# Mutating a minibinder against NrdR

The target is the transcriptional repressor NrdR from Cereibacter sphaeroides.

Target sequence: MRCPFCGNIDTQVKDSRPAEDHVSIRRRRFCPACGGRFTTYERVQLRDLVVIKSSGKREDFDRTKLERSIRIAMQKRPIEPERIDQMISGIVRRLESLGDTDIPSKVIGEIVMESLARIDTVAYVRFASVYKNFQAADDFDKFVSELRPSAPAEE

Starting minibinder: GMEEALRKLRRLVGPEGQEMMREVMAAFRAGDDERFLKLLYRVVQEHIPPEDDDEVAAILQELIDETENPQVREALIMIYLARMSRF

Modelled complex:
């Protein structure tokens, strides 16, 4: 694998272990050319996925974008990172199992909401509110207008 | 802090969004949380190109981490989700 720091292609695997999601291999790597150390994750990919937007536009599925959305929905939630990782990997495998290479973006949102509902109600409500209710800027304006003014905790 | 993160965001805003971004900064400095959040949502949704999603995500995360007001934080989380849930 090519070193991300100096570009040397002869980097060495120093350690390989199952990742906490139970479906990836975490590899610690060393570059003998520059002394750089880095970690890679190896996952099974059954096929390439394409997302069909509501506009009809086709885009490649971006796992990093999915992961980021789920982790932000989990902000300040007391959920083990390992459990979040396992959920993300399970969603991706479910998408790969649908049998179609082209997946409507609505289907992705529904699968994410189902998974969040099983793990954390607050994260589910955050995600579902955006996916179901924030169709236009006016919908967000209503959400913000309904926030109560900040007040000291009654405790 | 928050103002530095907002200046980073301003650099990503296209020409048509620059006046609205100035209004975001003014609302923030005035402590007008409602106006700040409403305008920020529109800037993030309408005036930042999709190719900048990674940098936008980092900036929104910085805003979420820096704010002390839980209701503002919740709204910022919702802005971030709204941007990223456009699968």

Every structure and outcome here comes from prediction, and none has been measured.

## 1. What do Y41→F, I77→Y and F87→N do together?

The binder's Y41 rests on target A137 and F140, and its I77 on Q75 and R126. Its last residue, F87, sits among target L66, S69, I108, F127 and Y131, with a backbone hydrogen bond to K53.

Result: The calculation strongly disfavors the combination and cannot place the binder reliably. A small, polar asparagine is plausibly a poor fit for F87's largely hydrophobic site, but the other mutations may share the blame. The starting design remains the parent sequence.

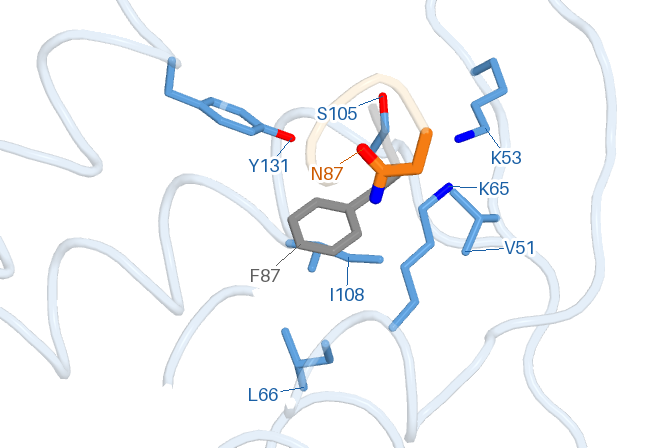
F87→N laid onto the parent's pose near target K53, L66, I108 and Y131, with the old side chain gray, the new one orange and target residues blue. Here and below, any dashes link polar atoms that lie close in one sampled model; the text counts only contacts that most of the models share.

## 2. How does the binder take K38→N, D54→W and F87→Y?

In helix 3, K38 lies against target D141 and V144 and hydrogen-bonds to S145. In helix 4, D54 forms a salt bridge with target R68. F87 occupies the site beside L66 and F127.

Result: These mutations are expected to hurt and are dropped. N38 reaches only D141, while W54 trades the salt bridge for packing on target T64, K65 and R68. Y87 shifts toward V51 and S105, leaving L66, F127 and Y131. Any of these losses could matter.

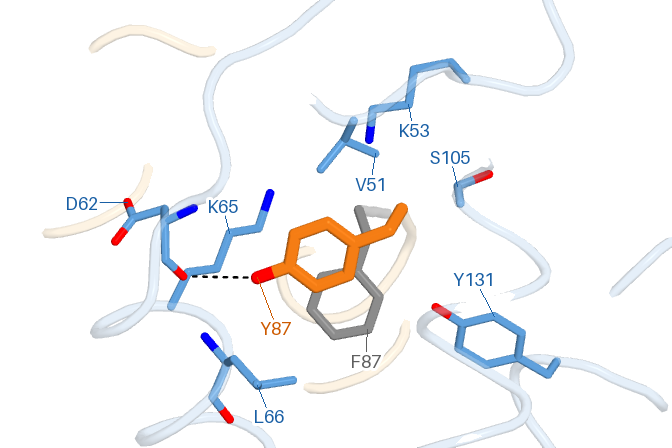
F87→Y with target V51, K53, K65, L66, S105 and Y131.

## 3. What happens with L81→V?

L81, in binder helix 5, nestles among target S69, I72, A73, R126, F127 and V130.

Result: Valine is disfavored by the calculation, so leucine stays. V81 keeps only I72 and V130. The shorter side chain probably underfills the pocket, and its branching near the backbone also suits a helix less well.

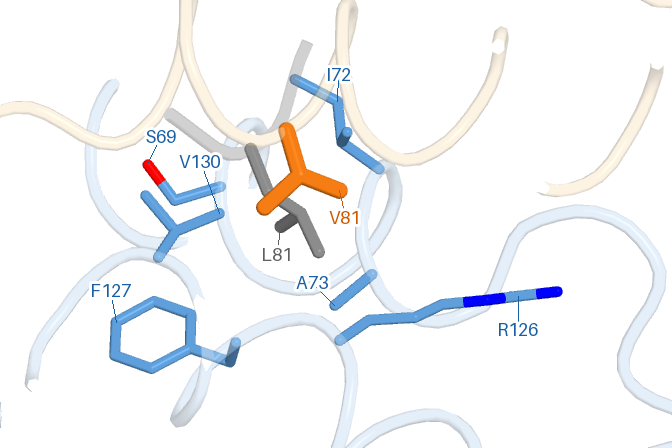
L81→V among target S69, I72, A73, R126, F127 and V130.

## 4. Where do Y41→A, E74→A and F87→Y lead?

Y41 covers target A137 and F140, E74 in helix 5 pairs with target R126, and F87 lies against L66, I108 and F127.

Result: The set is expected to hurt badly and is discarded, with no dependable bound structure emerging. The alanines remove an aromatic ring and a charge partner, which may be too much to lose at once. Their effects cannot be separated from that of Y87.

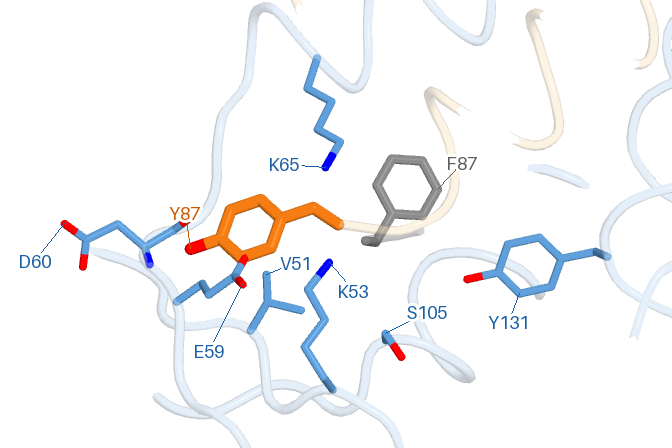
F87→Y laid onto the parent's pose, near target V51, K53, K65, S105 and Y131.

## 5. What comes of Q71→F, M84→F and R86→H?

Q71, early in helix 5, touches target R148 and hydrogen-bonds to its backbone. M84 lies along target K65 and R68, and its backbone bonds to S69. The backbone of R86 bonds to target K53.

Result: The calculation favors this variant, which becomes the parent sequence. F71 settles on target V144 and L147, while F84 and H86 keep their backbone hydrogen bonds. Binder D65 also gains a hydrogen bond to target Q75. An aromatic ring on a hydrophobic patch is an appealing explanation, though this step does not isolate it.

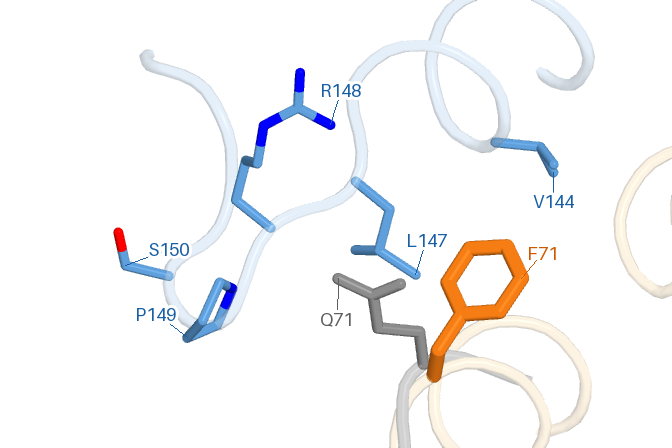
Q71→F beside target V144, L147, R148 and P149.

## 6. What is the effect of K38→E, A75→G and S85→A?

K38 contacts target D141, V144 and S145. The binder's A75 only grazes F140 and F143, and S85, in the terminal loop, leans on F127.

Result: The calculation is essentially indifferent, and the parent sequence stays. E38 loses V144 and S145 and brings a negative charge close to D141. G75 just brushes F140, and A85 keeps F127. The contacts look poorer, so they do not explain the even outcome.

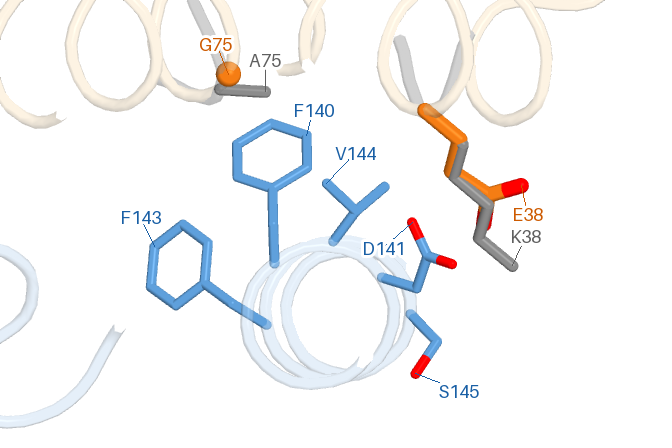
K38→E and A75→G with target F140, D141, F143, V144 and S145.

## 7. How does E74→F fare?

The binder's E74 lies against target R126 and L147 and forms a salt bridge with the arginine.

Result: This mutation is expected to hurt and is not kept. F74 still touches both residues and adds target F143, but it cannot make the salt bridge. Pairing with R126 appears to be worth more here than extra hydrophobic contact.

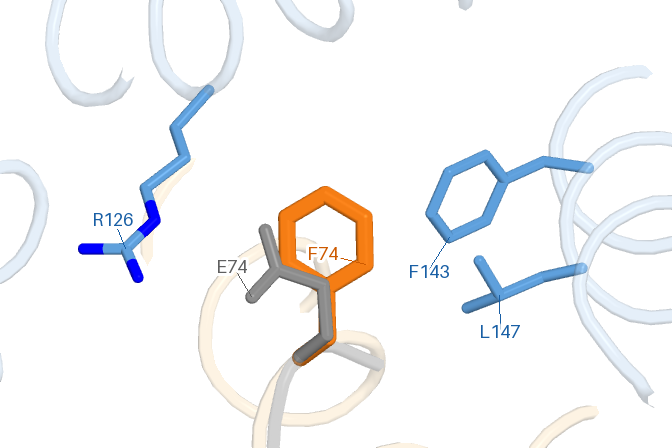
F74 in place of E74, beside target R126, F143 and L147.

## 8. What follows from R42→Q, I64→T and A82→L?

In the parent sequence, R42 skims target A137, I64 rests on I72 and Q75, and A82 makes faint contact with V130 and F134.

Result: The trio is disfavored by the calculation and set aside. Q42 has no lasting target contact, and T64 loses I72. L82 presses on V130, F134 and F140, while binder F71 loses target V144. Lost packing at 64 or crowding at 82 could be responsible.

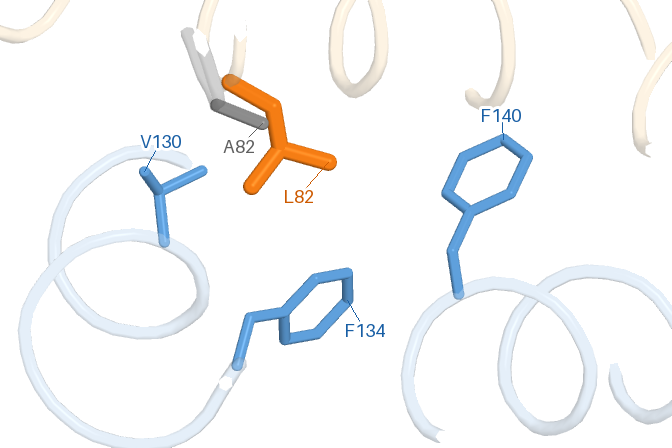
A82→L facing target V130, F134 and F140.

## 9. What does I77→R do?

I77, in the middle of binder helix 5, sits against target I72, Q75 and R126.

Result: The prediction hardly moves, so isoleucine stays. R77 keeps I72 and hydrogen-bonds to Q75, but its positive charge approaches R126, and binder I64 and D65 lose their contacts with Q75. The gains and losses may simply cancel.

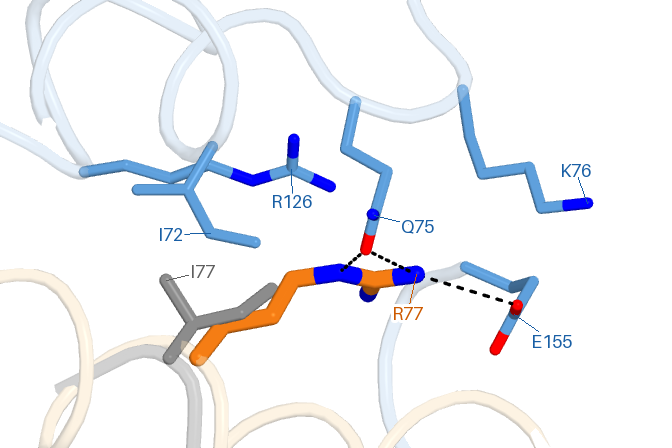
I77→R near target I72, Q75, K76 and R126.

## 10. What about K38→S, Y41→I and L81→Q?

K38 and Y41 meet the target helix carrying F140, D141 and V144. L81 fills the pocket lined by target I72, A73, F127 and V130.

Result: The calculation heavily disfavors these mutations and gives no trustworthy binding arrangement, so none is kept. Burying a polar glutamine in leucine's pocket is probably costly, although the smaller side chains at 38 and 41 may contribute.

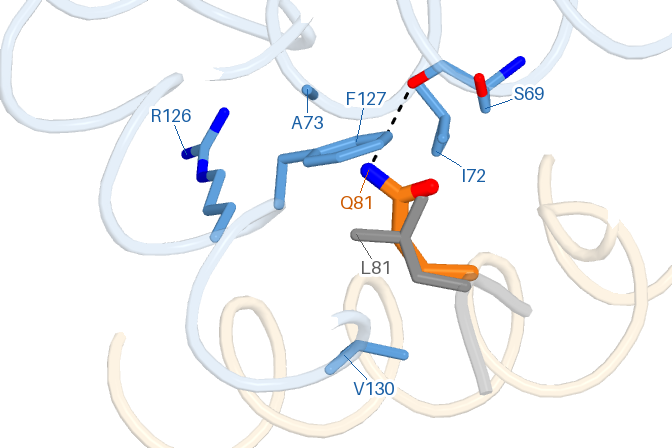
L81→Q with target S69, I72, A73, R126, F127 and V130.

## 11. How does the calculation treat P70→D?

P70 sits at the start of binder helix 5 and has no persistent contact with the target.

Result: Aspartate is expected to help and joins the parent sequence. D70 makes no lasting contact either, so the interface offers no explanation. A negative charge often suits the first turn of a helix, and the benefit may lie within the binder itself.

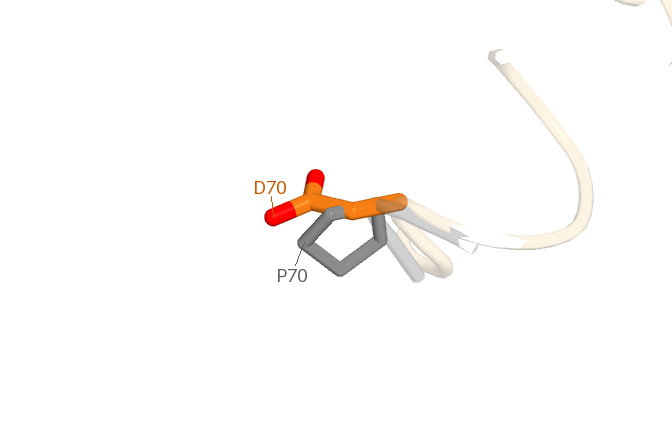
P70→D, with no target residue near enough to draw.

## 12. What do E4→G, A82→S and S85→A bring?

E4, in helix 1, makes no regular contact with the target. A82 lightly touches target V130 and F134, and S85 rests on F127.

Result: The set is favored by the calculation and carried forward. G4 and S82 contact the target much as their predecessors do. A85 keeps F127 and adds a backbone hydrogen bond to Y131, and binder F87 gains one to S105, though L81 loses F127. A better-seated tail may be the reason, but S85→A also appears in the neutral step 6, so it cannot take sole credit.

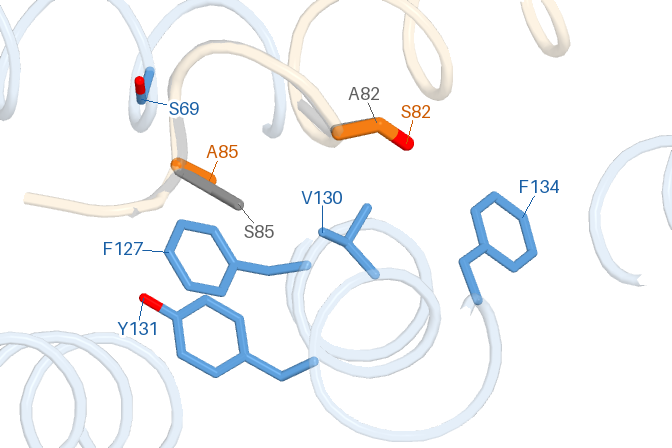
S85→A and A82→S with target S69, F127, V130, Y131 and F134.

## 13. What happens with N69→S?

The binder's N69 lies in the loop before helix 5, without any stable target contact.

Result: The mutation is expected to make little difference, and asparagine stays. The serine does not engage the target either, although binder Y41 picks up target A137. This loop position seems to accept either small polar residue.

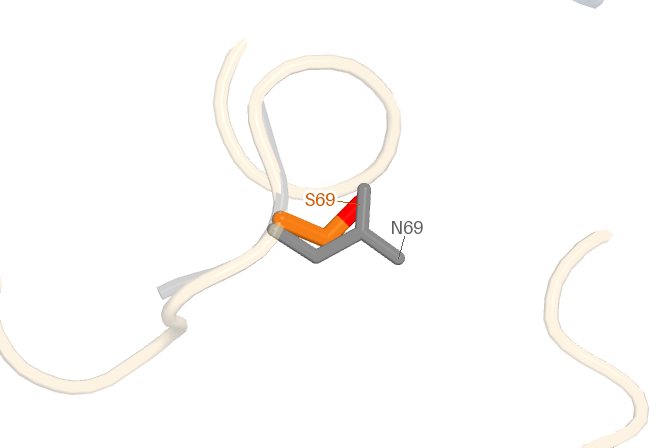
N69→S, with no target residue close enough to show.

## 14. How do E34→Q, I77→L and M78→F play out?

E34, in helix 3, touches target V144, hydrogen-bonds to S145 and pairs with R148. I77 contacts target I72, Q75 and R126, while M78 lies against R126, F134 and F143.

Result: Together they are expected to hurt considerably and are dropped. Q34 retains only V144, whereas L77 keeps isoleucine's partners. F78 holds F143 but trades R126 and F134 for S129, V130 and F140. Binder L37 also slips off V144, so the lost charge or the rigid ring may unsettle helix 3.

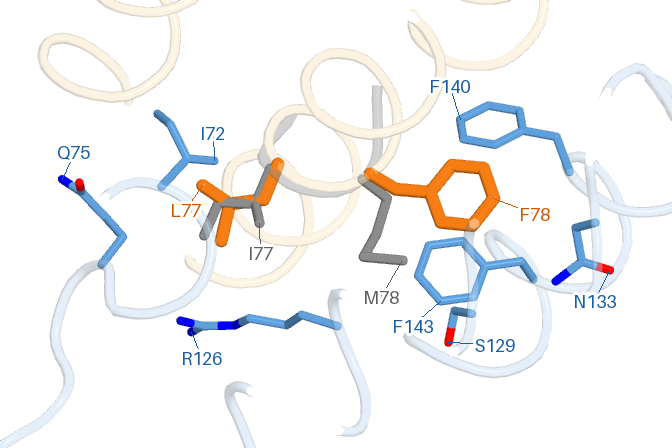
M78→F and I77→L with target I72, Q75, R126, S129, F140 and F143.

## 15. What is the outcome of E34→D, S82→F and F87→V?

E34 engages target V144, S145 and R148, and S82 grazes V130 and F134. F87 is surrounded by target K65, L66, S69, I108 and F127.

Result: The calculation disfavors this variant by a wide margin, leaving the parent sequence unchanged. D34 keeps only the R148 salt bridge, and V87's packing shrinks to L66 and I108. F82 pushes against F134, F140 and F143, while binder L37 and K38 lose V144. Bulk at 82 may lift helix 3 away, though the shortened side chains are suspects too.

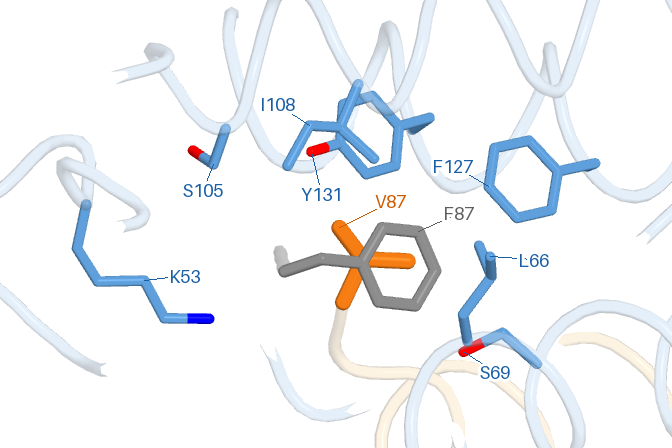
F87→V among target K53, L66, S69, I108, F127 and Y131.

## 16. What do Y41→T, Q61→K and A85→N do?

Y41 rests on target F140, and Q61 in helix 4 brushes I72 and Q75. A85 touches F127, with its backbone bonded to Y131.

Result: A large penalty is expected, and the mutations are not kept. T41 hardly reaches F140, and K61 lies on I72. N85 keeps F127 and hydrogen-bonds to target S69, but loses the Y131 bond. Weaker packing at 41 or a rearranged tail could account for the drop.

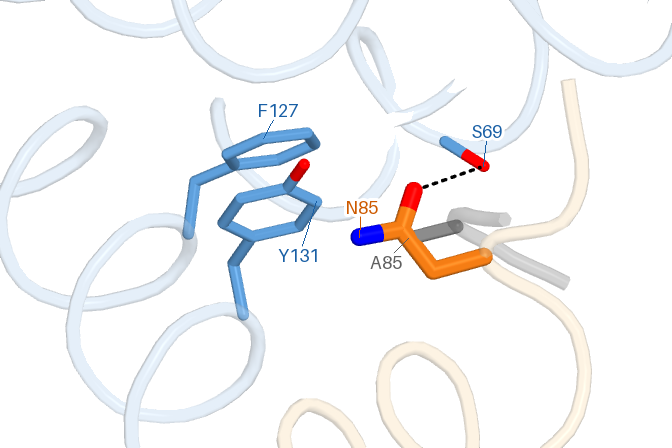
A85→N beside target S69, F127 and Y131.

## What this target wants from a binder

The best design comes from step 12 and carries E4→G, P70→D, Q71→F, A82→S, M84→F, S85→A and R86→H. The calculation strongly favors it over the start and models its interface with confidence.

Final sequence: GMEGALRKLRRLVGPEGQEMMREVMAAFRAGDDERFLKLLYRVVQEHIPPEDDDEVAAILQELIDETENDFVREALIMIYLSRFAHF

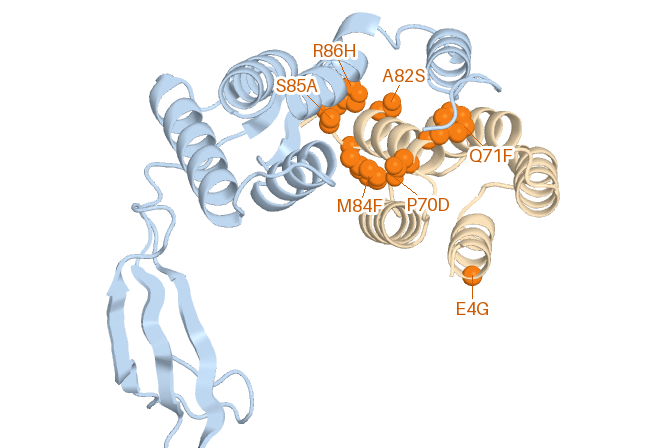
The final complex, with the target pale blue, the binder pale orange and side chains that differ from the start as orange spheres.

The predictions favor a largely hydrophobic helix 5 with a well-placed charge. The clearest evidence supports leucine at binder position 81, against target I72 and A73, and glutamate at 74, paired with R126. Aspartate at 70 is favored without any lasting target contact.

Grouped mutations give more tentative support to F71 on target V144 and L147, M78 beside F134 and F143, and small residues at 82 and 85. They also favor keeping Y41 on target F140, E34 by S145 and R148, and F87 against L66, I108 and F127. The tail's backbone adds hydrogen bonds to target K53, S105 and Y131.

The predictions argue against shortening L81, trading the E74 salt bridge for a ring and, less directly, adding bulk at 82. Every variant that replaces Y41 or F87 is disfavored, though always alongside other mutations.